A nanobody against a bacterial molybdopterin oxidoreductase

The starting design is a nanobody that meets a bacterial molybdopterin oxidoreductase along a helix and the loops that follow it. All structures and outcomes here are model predictions rather than experimental results. Residues are numbered sequentially along each chain, not by an antibody scheme.

The target sequence is: MSDLPALDRLTCVLCPVGCELEVRRDATGELEIHGNQCDKGVPFAIEEVLHPKRNLATSVPVRGTPAKMASVRLSGPVPREFVFPILAEIAKLRPEAPVRRGQVLIADVLGTGVDVIATRTVG

The starting nanobody is: QVQLQESGGGLVQAGGSLRLSCAASGNIDGISKMGWYRQAPGKERELVASINALGYTEYADSVKGRFTISRDNAKNTVYLQMNSLKPEDTAVYYCAATQRRIAIGPGEPAGVTNYWGQGTQVTVSS

The two are predicted to dock like this:
């Protein structure tokens, strides 16, 4: 086993087993994946280390209907480093009622190719 | 609402280099992506390179390794460094910007508006 320190530790989410994966670089710089119980754990871990992505769901206040919030989500996953900048854009939203489930509230947020979509009808 | 001013085009020999600039002005709030497209005579306009608000870049396969897009946020300017130019790169190069459109009325979905520059000619002689 490599003497090099682990680059990352992560849980495989491809099936209910939830393998605890460890990613290391060998002496030549290649990634080594350990802890997977099936073939899919290796490419999952490599993709997660090289291109970590996240889904996002949150809520925004809705104007024109007191004390109401609309739930929102991204239309797809984004690189991990985009999460907080996207949350900052979502935090600026103050949609007017009615908000319809499926309504796009921000199209192509920050040029990422994903939309911010309402997941609940409000008002 | 957004004005795009291109510069840097011209005539260059094959193997040479050019650097295109595009300065954005006006109501630049909400610009999510900027980039370069090109159109050769008799062909459709095609994406060359783009850079989003977070610095992620995309390139056409035909220019990967030869062209580099970059951004100077202080000047609201994007650049296209074009190296190892080929006669096939001859085209009018257009700066483009994508700006998010805020939903206007209740229940209306958001969208985007695209803006284009006037274009700058790049001619690569053999």
């Amino acid at each position: 086993m490599s003497d090099l320190p682990a680059l990352d530790r992560l849980t495989c989410v491809l099936c209910p087993v939830g393998c605890e994966l460890e990613v290391r670089r060998d002496a030549t710089g290649e990634l080594e994946i350990h802890g997977n119980q099936c073939d899919k754990g290796v490419p999952f871990a490599i993709e997660e280390v090289l291109h970590p992505k996240r889904n996002l769901a949150t809520s925004v206040p809705v104007r024109g209907t007191p004390a109401k919030m609309a739930s929102v989500r991204l239309s797809g996953p984004v690189p991990r480093e985009f999460v907080f900048p996207i949350l900052a854009e979502i935090a600026k939203l103050r949609p007017e009622a009615p908000v319809r489930r499926g309504q796009v509230l921000i199209a192509d947020v920050l040029g990422t190719g994903v939309d911010v979509i309402a997941t609940r009808t409000v008002g | 609402q957004v004005q795009l001013q291109e510069s840097g085009g011209g005539l260059v020999q094959a193997g040479g280099s050019l650097r295109l600039s595009c300065a954005a002005s006006g109501n630049i709030d909400g610009i999510s992506k900027m980039g370069w497209y090109r159109q050769a005579p008799g062909k459709e306009r095609e994406l060359v390179a783009s850079i989003n608000a977070l610095g992620y870049t995309e390139y056409a396969d035909s220019v990967k390794g030869r062209f580099t897009i970059s951004r100077d946020n202080a000047k609201n300017t994007v650049y296209l460094q074009m190296n190892s130019l080929k006669p096939e790169d001859t085209a009018v190069y257009y700066c483009a910007a994508t700006q998010r459109r805020i939903a206007i009325g209740p229940g209306e979905p958001a969208g985007v508006t695209n803006y284009w520059g006037q274009g700058t000619q790049v001619t690569v002689s053999s």

In CDR1, the binder's Ser32 and Lys33 rest on the target's Leu110 and Gly111. In CDR2, Asn52 and Ala53 hydrogen-bond to the backbone of that same stretch, Leu54 lies against the target's Phe82, Pro85 and Leu110, and Tyr56 reaches its Glu81 and Phe82. CDR3 forms a salt bridge from Arg100 to the target's Glu89, and backbone hydrogen bonds along a target loop. Each step makes one or more swaps in the best design so far and is compared with it.

Does K33F damage predicted binding? It does, severely. The binder's Lys33 lay against the target's Gly111, but with phenylalanine the model finds no convincing placement for the nanobody. A rigid, uncharged ring may be a poor substitute for a flexible, charged chain here. The swap is dropped.

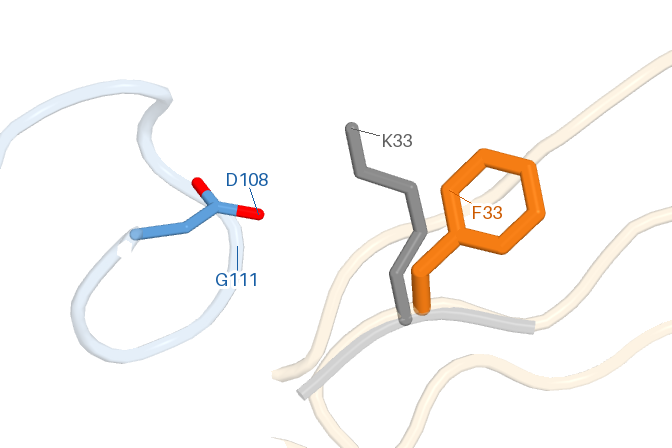
K33F near the target's Asp108 and Gly111, with the old side chain gray, the new one orange and target residues blue. Only one of the repeated predictions is pictured each time, with dashes for its possible hydrogen bonds; a bond that most other predictions lack is treated as absent in the text.

How is the outcome of Y56Q best described? Predicted binding improves, and the swap is kept. The binder's Tyr56 hydrogen-bonded to the target's Glu81 and leaned on Glu81 and Phe82, whereas glutamine keeps only the Phe82 contact. The binder's Arg100 also comes near the target's Lys92, a like charge. These contacts do not explain the gain.

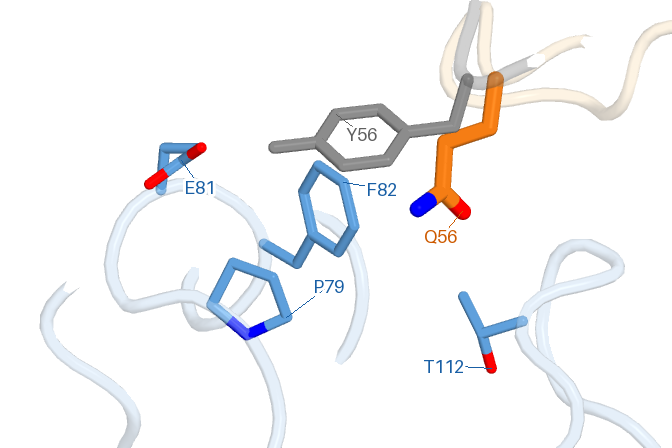
Y56Q beside the target's Glu81 and Phe82.

What does P106D+G111Q do to binding? It is predicted to weaken it greatly. The binder's Pro106 sat against the target's Glu96 and its Gly111 grazed the target's Ala107; now no reliable complex emerges. Aspartate could be repelled by Glu96, or losing proline and glycine could reshape CDR3. Neither swap is kept.

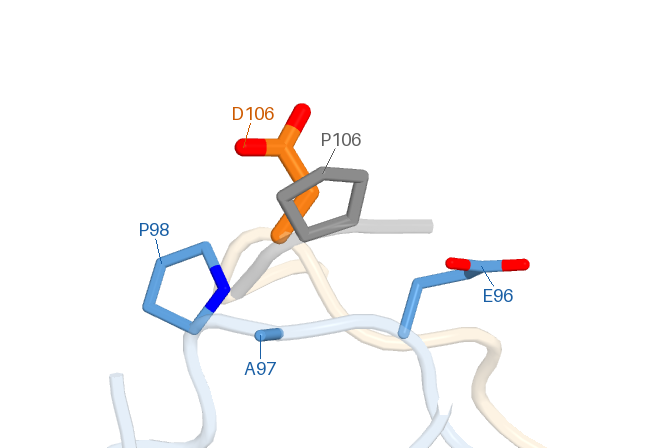
P106D with the target's Glu96, Ala97 and Pro98.

Would N52L+P106T be preferred for engaging the target? No, the best design so far is predicted to bind far better. The variant has no dependable pose. Leucine cannot make the side-chain hydrogen bond that the binder's Asn52 offered the backbone of the target's Gly111, and threonine replaces the proline beside the target's Glu96. Either could be responsible.

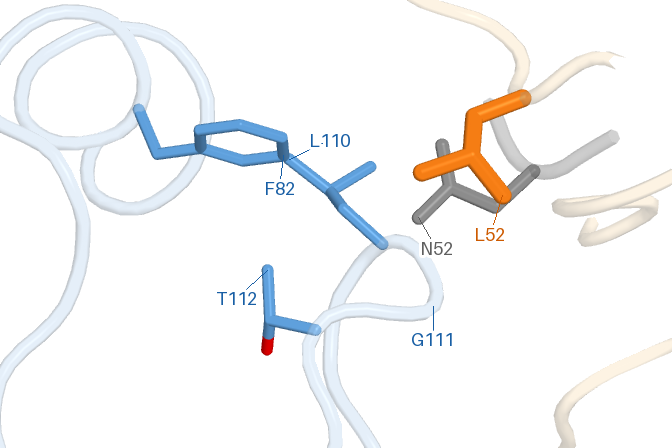
N52L with the target's Leu110, Gly111 and Thr112.

Does I104K+A110G harm binding? It doesn't; predicted binding improves, and both swaps carry forward. Binder residue 104 keeps its backbone hydrogen bond to the target's Glu96, where a positive charge may be welcome. Gly110 keeps alanine's backbone bond to the target's Val104 but gives up its packing on Val104, Leu105 and Ile106. Meanwhile, the binder's Ile102 gains contact with the target's Lys92 and Ile106. The loop may settle better, though neither swap can be credited alone.

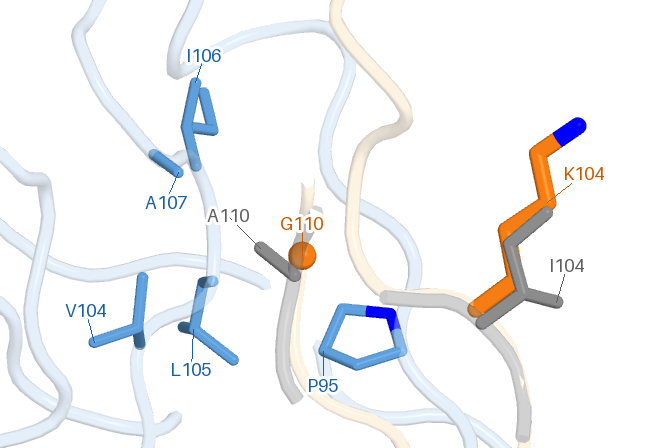
I104K+A110G near the target's Pro95, Val104, Leu105 and Ile106.

How does L54F+G110V turn out? Predicted binding is badly impaired, so both are discarded. The binder's Phe54 keeps leucine's contacts and adds the target's Thr112. Its Val110 touches the target's Val104 but loses the backbone bond to it. The binder's Gly107 and Glu108 also lose their hydrogen bonds to the target's Pro98 and Gln103, and its Ile102 leaves the target's Ile106. The branched valine may be prying CDR3 away, but it is not tested alone.

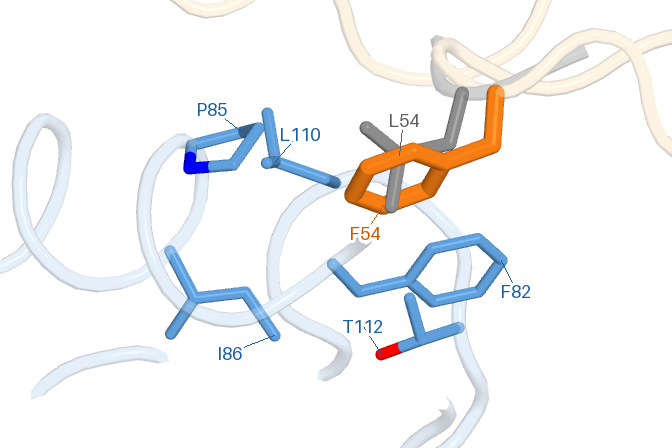
L54F among the target's Phe82, Pro85, Leu110 and Thr112.

What effect does R100H have? It weakens modelled binding and is dropped. The binder's Arg100 formed a salt bridge with the target's Glu89, while the shorter, mostly neutral histidine only brushes the target's Ile106, Ala107, Asp108 and Leu110. The bridge seems worth more than relief from the like charge of the target's Lys92.

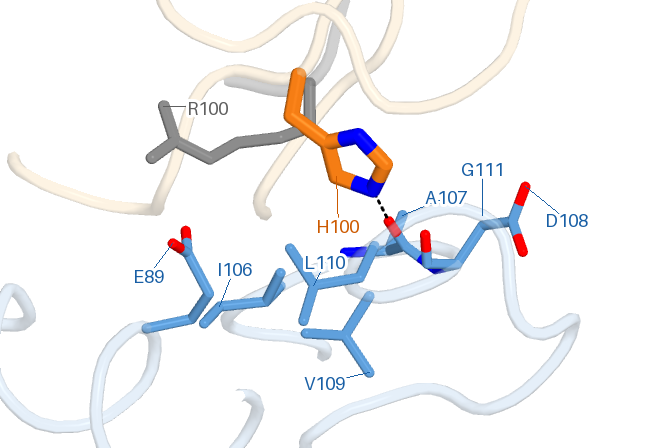
R100H with the target's Glu89, Ile106, Asp108 and Leu110.

Would N52T+L54P be favored over the best design so far? No, it is expected to bind less well. The binder's Thr52 still touches the target's Gly111 but lacks asparagine's hydrogen bond. Pro54 keeps the target's Phe82 and Leu110 but misses Pro85. Between the swaps, the binder's Ala53 loses both its backbone bond and its packing with the target's Leu110, suggesting that the CDR2 tip has loosened.

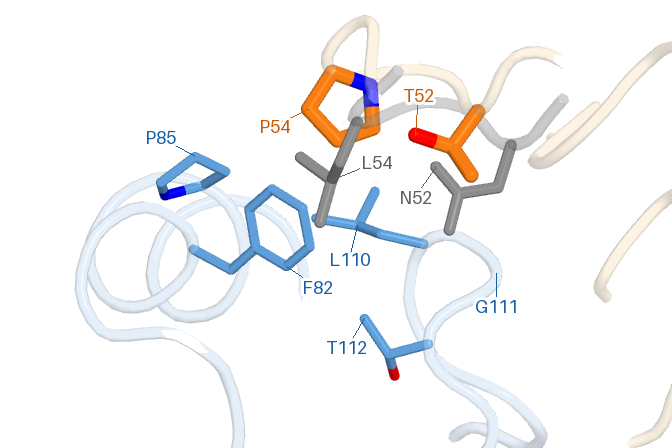
N52T+L54P facing the target's Phe82, Pro85, Leu110 and Gly111.

Does G110M+G111S hurt predicted binding? It does, heavily, and neither swap stays. The binder's Gly110 was backbone-bonded to the target's Val104, and its Gly111 skimmed the target's Ala107. With both glycines replaced, the model cannot place the binder with confidence. This stretch may need the close approach or backbone freedom that glycine allows.

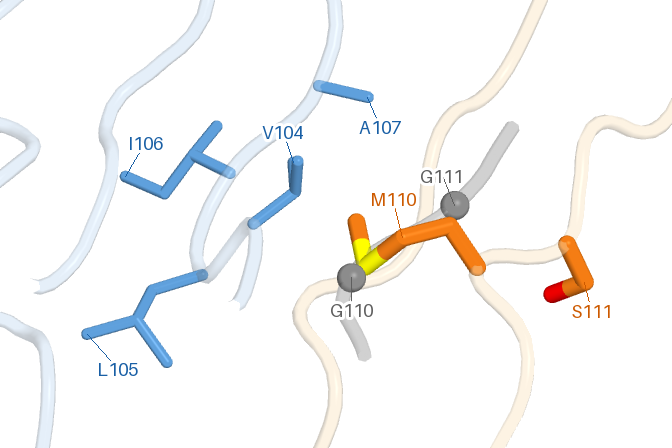
G110M+G111S along the target's Val104 to Ala107.

How should A103L be judged? Predicted binding is impaired, and alanine stays. The binder's Ala103 both touched the target's Leu105 and shared a backbone hydrogen bond with it. Leucine loses that bond and only grazes the target's Pro95, Val104 and Leu105, while the binder's Ile102 comes off the target's Lys92 and Leu93. The larger side chain probably holds the backbones apart.

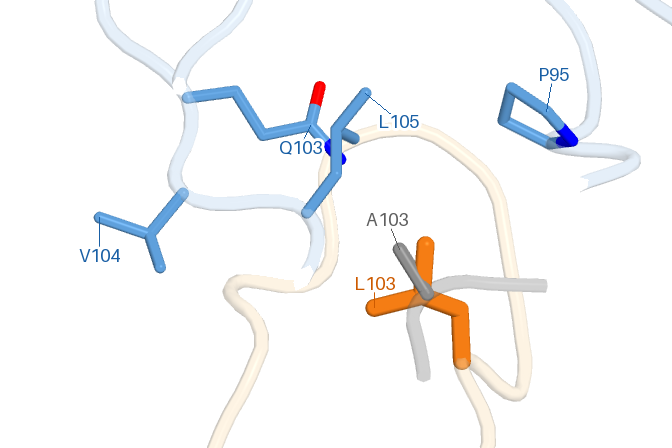
A103L near the target's Pro95, Val104 and Leu105.

What does K33L+A103M do? It sharply weakens predicted binding and leaves no trustworthy pose, so both are rejected. Leucine removes the binder's charge beside the target's Gly111, and methionine adds bulk where alanine met the target's Leu105. Both echo earlier single swaps at these positions, but their shares cannot be separated.

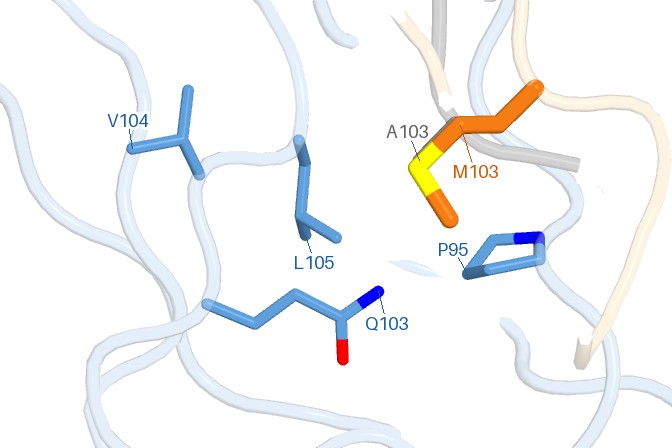
A103M, laid onto the earlier design's pose, with the target's Pro95, Val104 and Leu105.

Would N52M+G107H be the preferred binder? No, the best design so far is far ahead in the prediction. The binder's Asn52 bonded to the backbone of the target's Gly111, and its Gly107 to that of the target's Pro98; the variant yields no credible complex. Methionine lacks asparagine's amide, and histidine may strain the CDR3 turn.

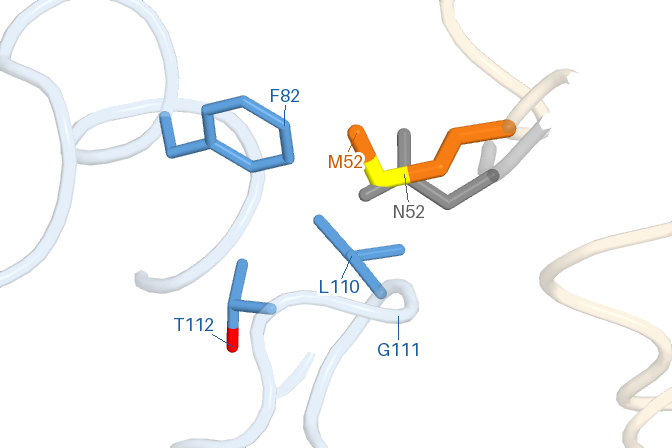
N52M near the target's Phe82, Leu110 and Gly111.

Does S32T+L54R undermine binding? It does; predicted binding falls steeply, and the pair is dropped. Both original binder residues touched the target's Leu110, and the variant's placement is too uncertain to read. Arginine brings a charge to the nonpolar patch formed with the target's Phe82 and Pro85, a plausible cause, though threonine may contribute.

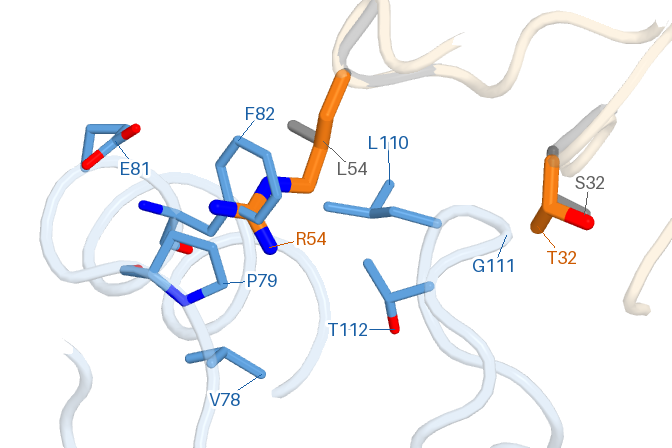
S32T+L54R, laid onto the earlier design's pose, with the target's Phe82, Leu110 and Gly111.

What is the outcome of L54W? Predicted binding is greatly impaired, with no reliable pose, so leucine stays. The binder's Leu54 fitted against the target's Phe82, Pro85 and Leu110. Tryptophan is also hydrophobic but much larger, which suggests that shape matters as well as greasiness.

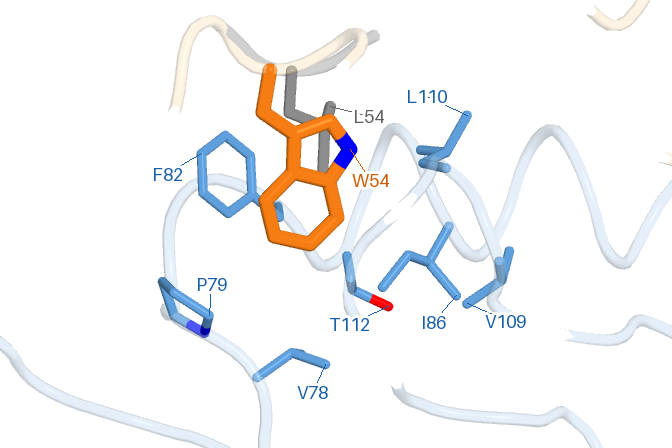
L54W among the target's Phe82, Ile86, Val109 and Leu110.

What does L54I+Q56Y do to binding? It weakens it greatly in the model, and neither swap is kept. The binder's Ile54 touches the same target residues as leucine, and the restored Tyr56 touches Phe82 without regaining its bond to Glu81. The binder's Arg100 picks up the target's Ile106, but Ala53 loses its backbone bond to the target's Leu110, and Ile102 leaves the target's Lys92. Isoleucine's branching may disturb CDR2, though the tyrosine also undoes an earlier gain.

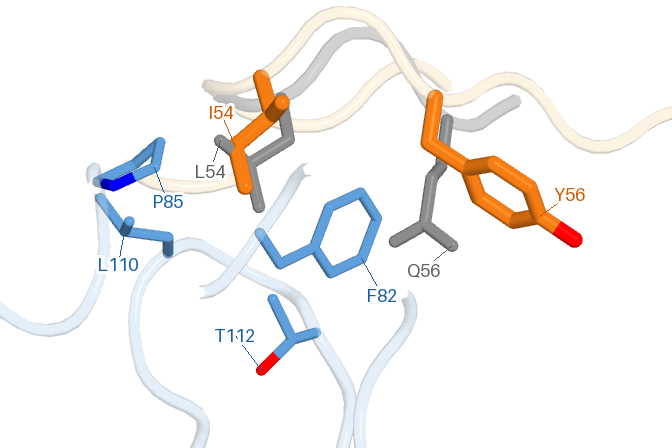
L54I+Q56Y beside the target's Phe82, Pro85 and Leu110.

Would N52F be chosen over the best design so far? No, it is predicted to bind far worse, with no convincing pose. Phenylalanine cannot reproduce the bond from the binder's Asn52 to the backbone of the target's Gly111. Even the small threonine lacked that bond, so its loss is a likely common thread at this position.

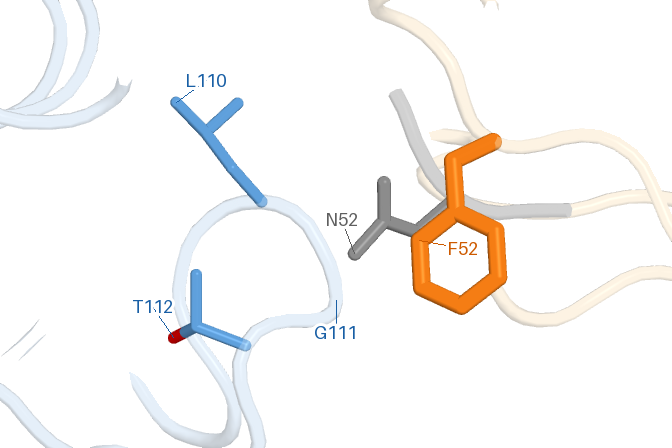
N52F with the target's Leu110, Gly111 and Thr112.

Does S32I+I102M damage binding? It doesn't; predicted binding improves, and both are kept. The binder's Ser32 touched only the target's Leu110, while isoleucine also reaches Asp108 and Gly111. Met102 retains the target's Lys92, Leu93 and Ile106 and adds Glu89. The binder's Lys33 also gains a salt bridge to the target's Asp108. Fuller packing and the new charge pair may account for the gain, which belongs to the swaps jointly.

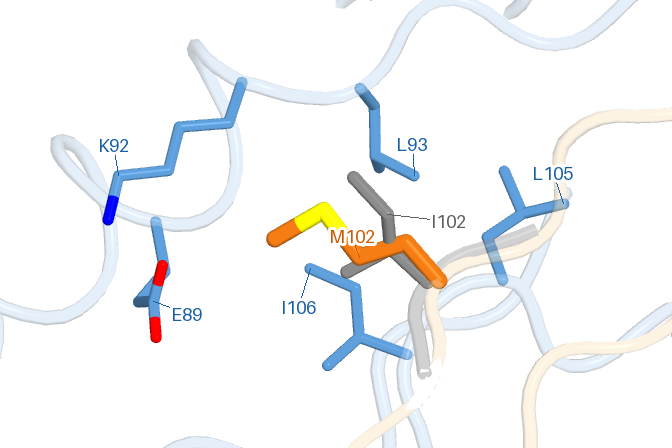
I102M among the target's Glu89, Lys92, Leu93 and Ile106.

How does R100K+P106W fare? Predicted binding is severely impaired, and the pair is discarded. The binder's Lys100 preserves the salt bridge to the target's Glu89 and remains near Lys92. Its Trp106 rests on the target's Pro98, whereas proline met Glu96. The pose shifts, and the binder's Met102 loses the target's Glu89, Lys92 and Leu93. Losing proline may reshape the loop, although lysine cannot be cleared.

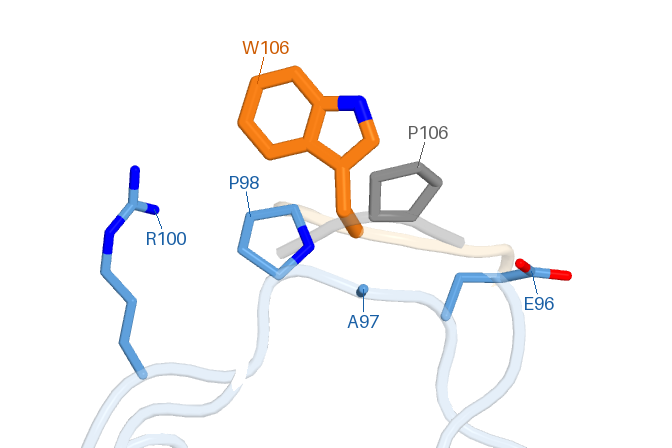
P106W with the target's Glu96, Ala97 and Pro98.

Which design comes out best overall? It carries S32I+Y56Q+I102M+I104K+A110G, has a confidently modelled interface, and is predicted to bind far better than the start.

Its sequence is: QVQLQESGGGLVQAGGSLRLSCAASGNIDGIIKMGWYRQAPGKERELVASINALGQTEYADSVKGRFTISRDNAKNTVYLQMNSLKPEDTAVYYCAATQRRMAKGPGEPGGVTNYWGQGTQVTVSS

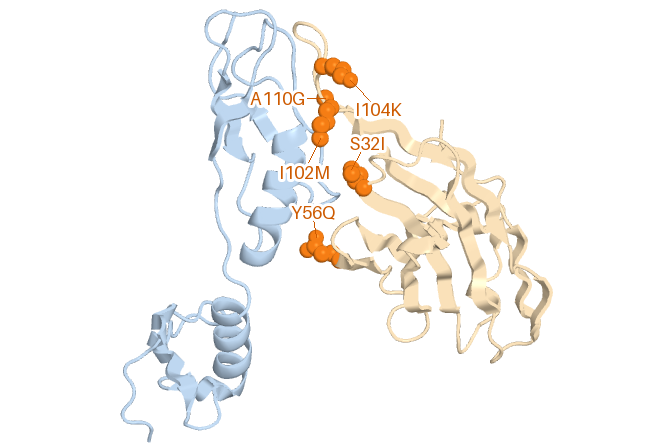
The final complex, with the target pale blue, the binder pale orange and side chains that differ from the start as orange spheres.

So what does this target want from a binder? In CDR1 and CDR2, the predictions favor leucine at binder position 54 against the target's Phe82, Pro85 and Leu110, with glutamine rather than tyrosine at 56. They favor Asn52 and Ala53 bonding to the backbone of the target's Gly111 and Leu110, and Lys33 paired with its Asp108. Large aromatic rings at binder positions 33, 52 and 54 are best avoided.

In CDR3, the predictions favor Arg100 reaching the target's Glu89, and backbone hydrogen bonds from the binder's Ala103, Lys104, Gly107, Glu108 and Gly110 to the target's Leu105, Glu96, Pro98, Gln103 and Val104, respectively. That means avoiding bulk at binder position 103 and, on evidence from paired swaps only, keeping Pro106 and the glycines at 107, 110 and 111. Extra nonpolar reach appears welcome at binder positions 32 and 102, where isoleucine and methionine together widen the modelled contact while the backbone bonds stay intact.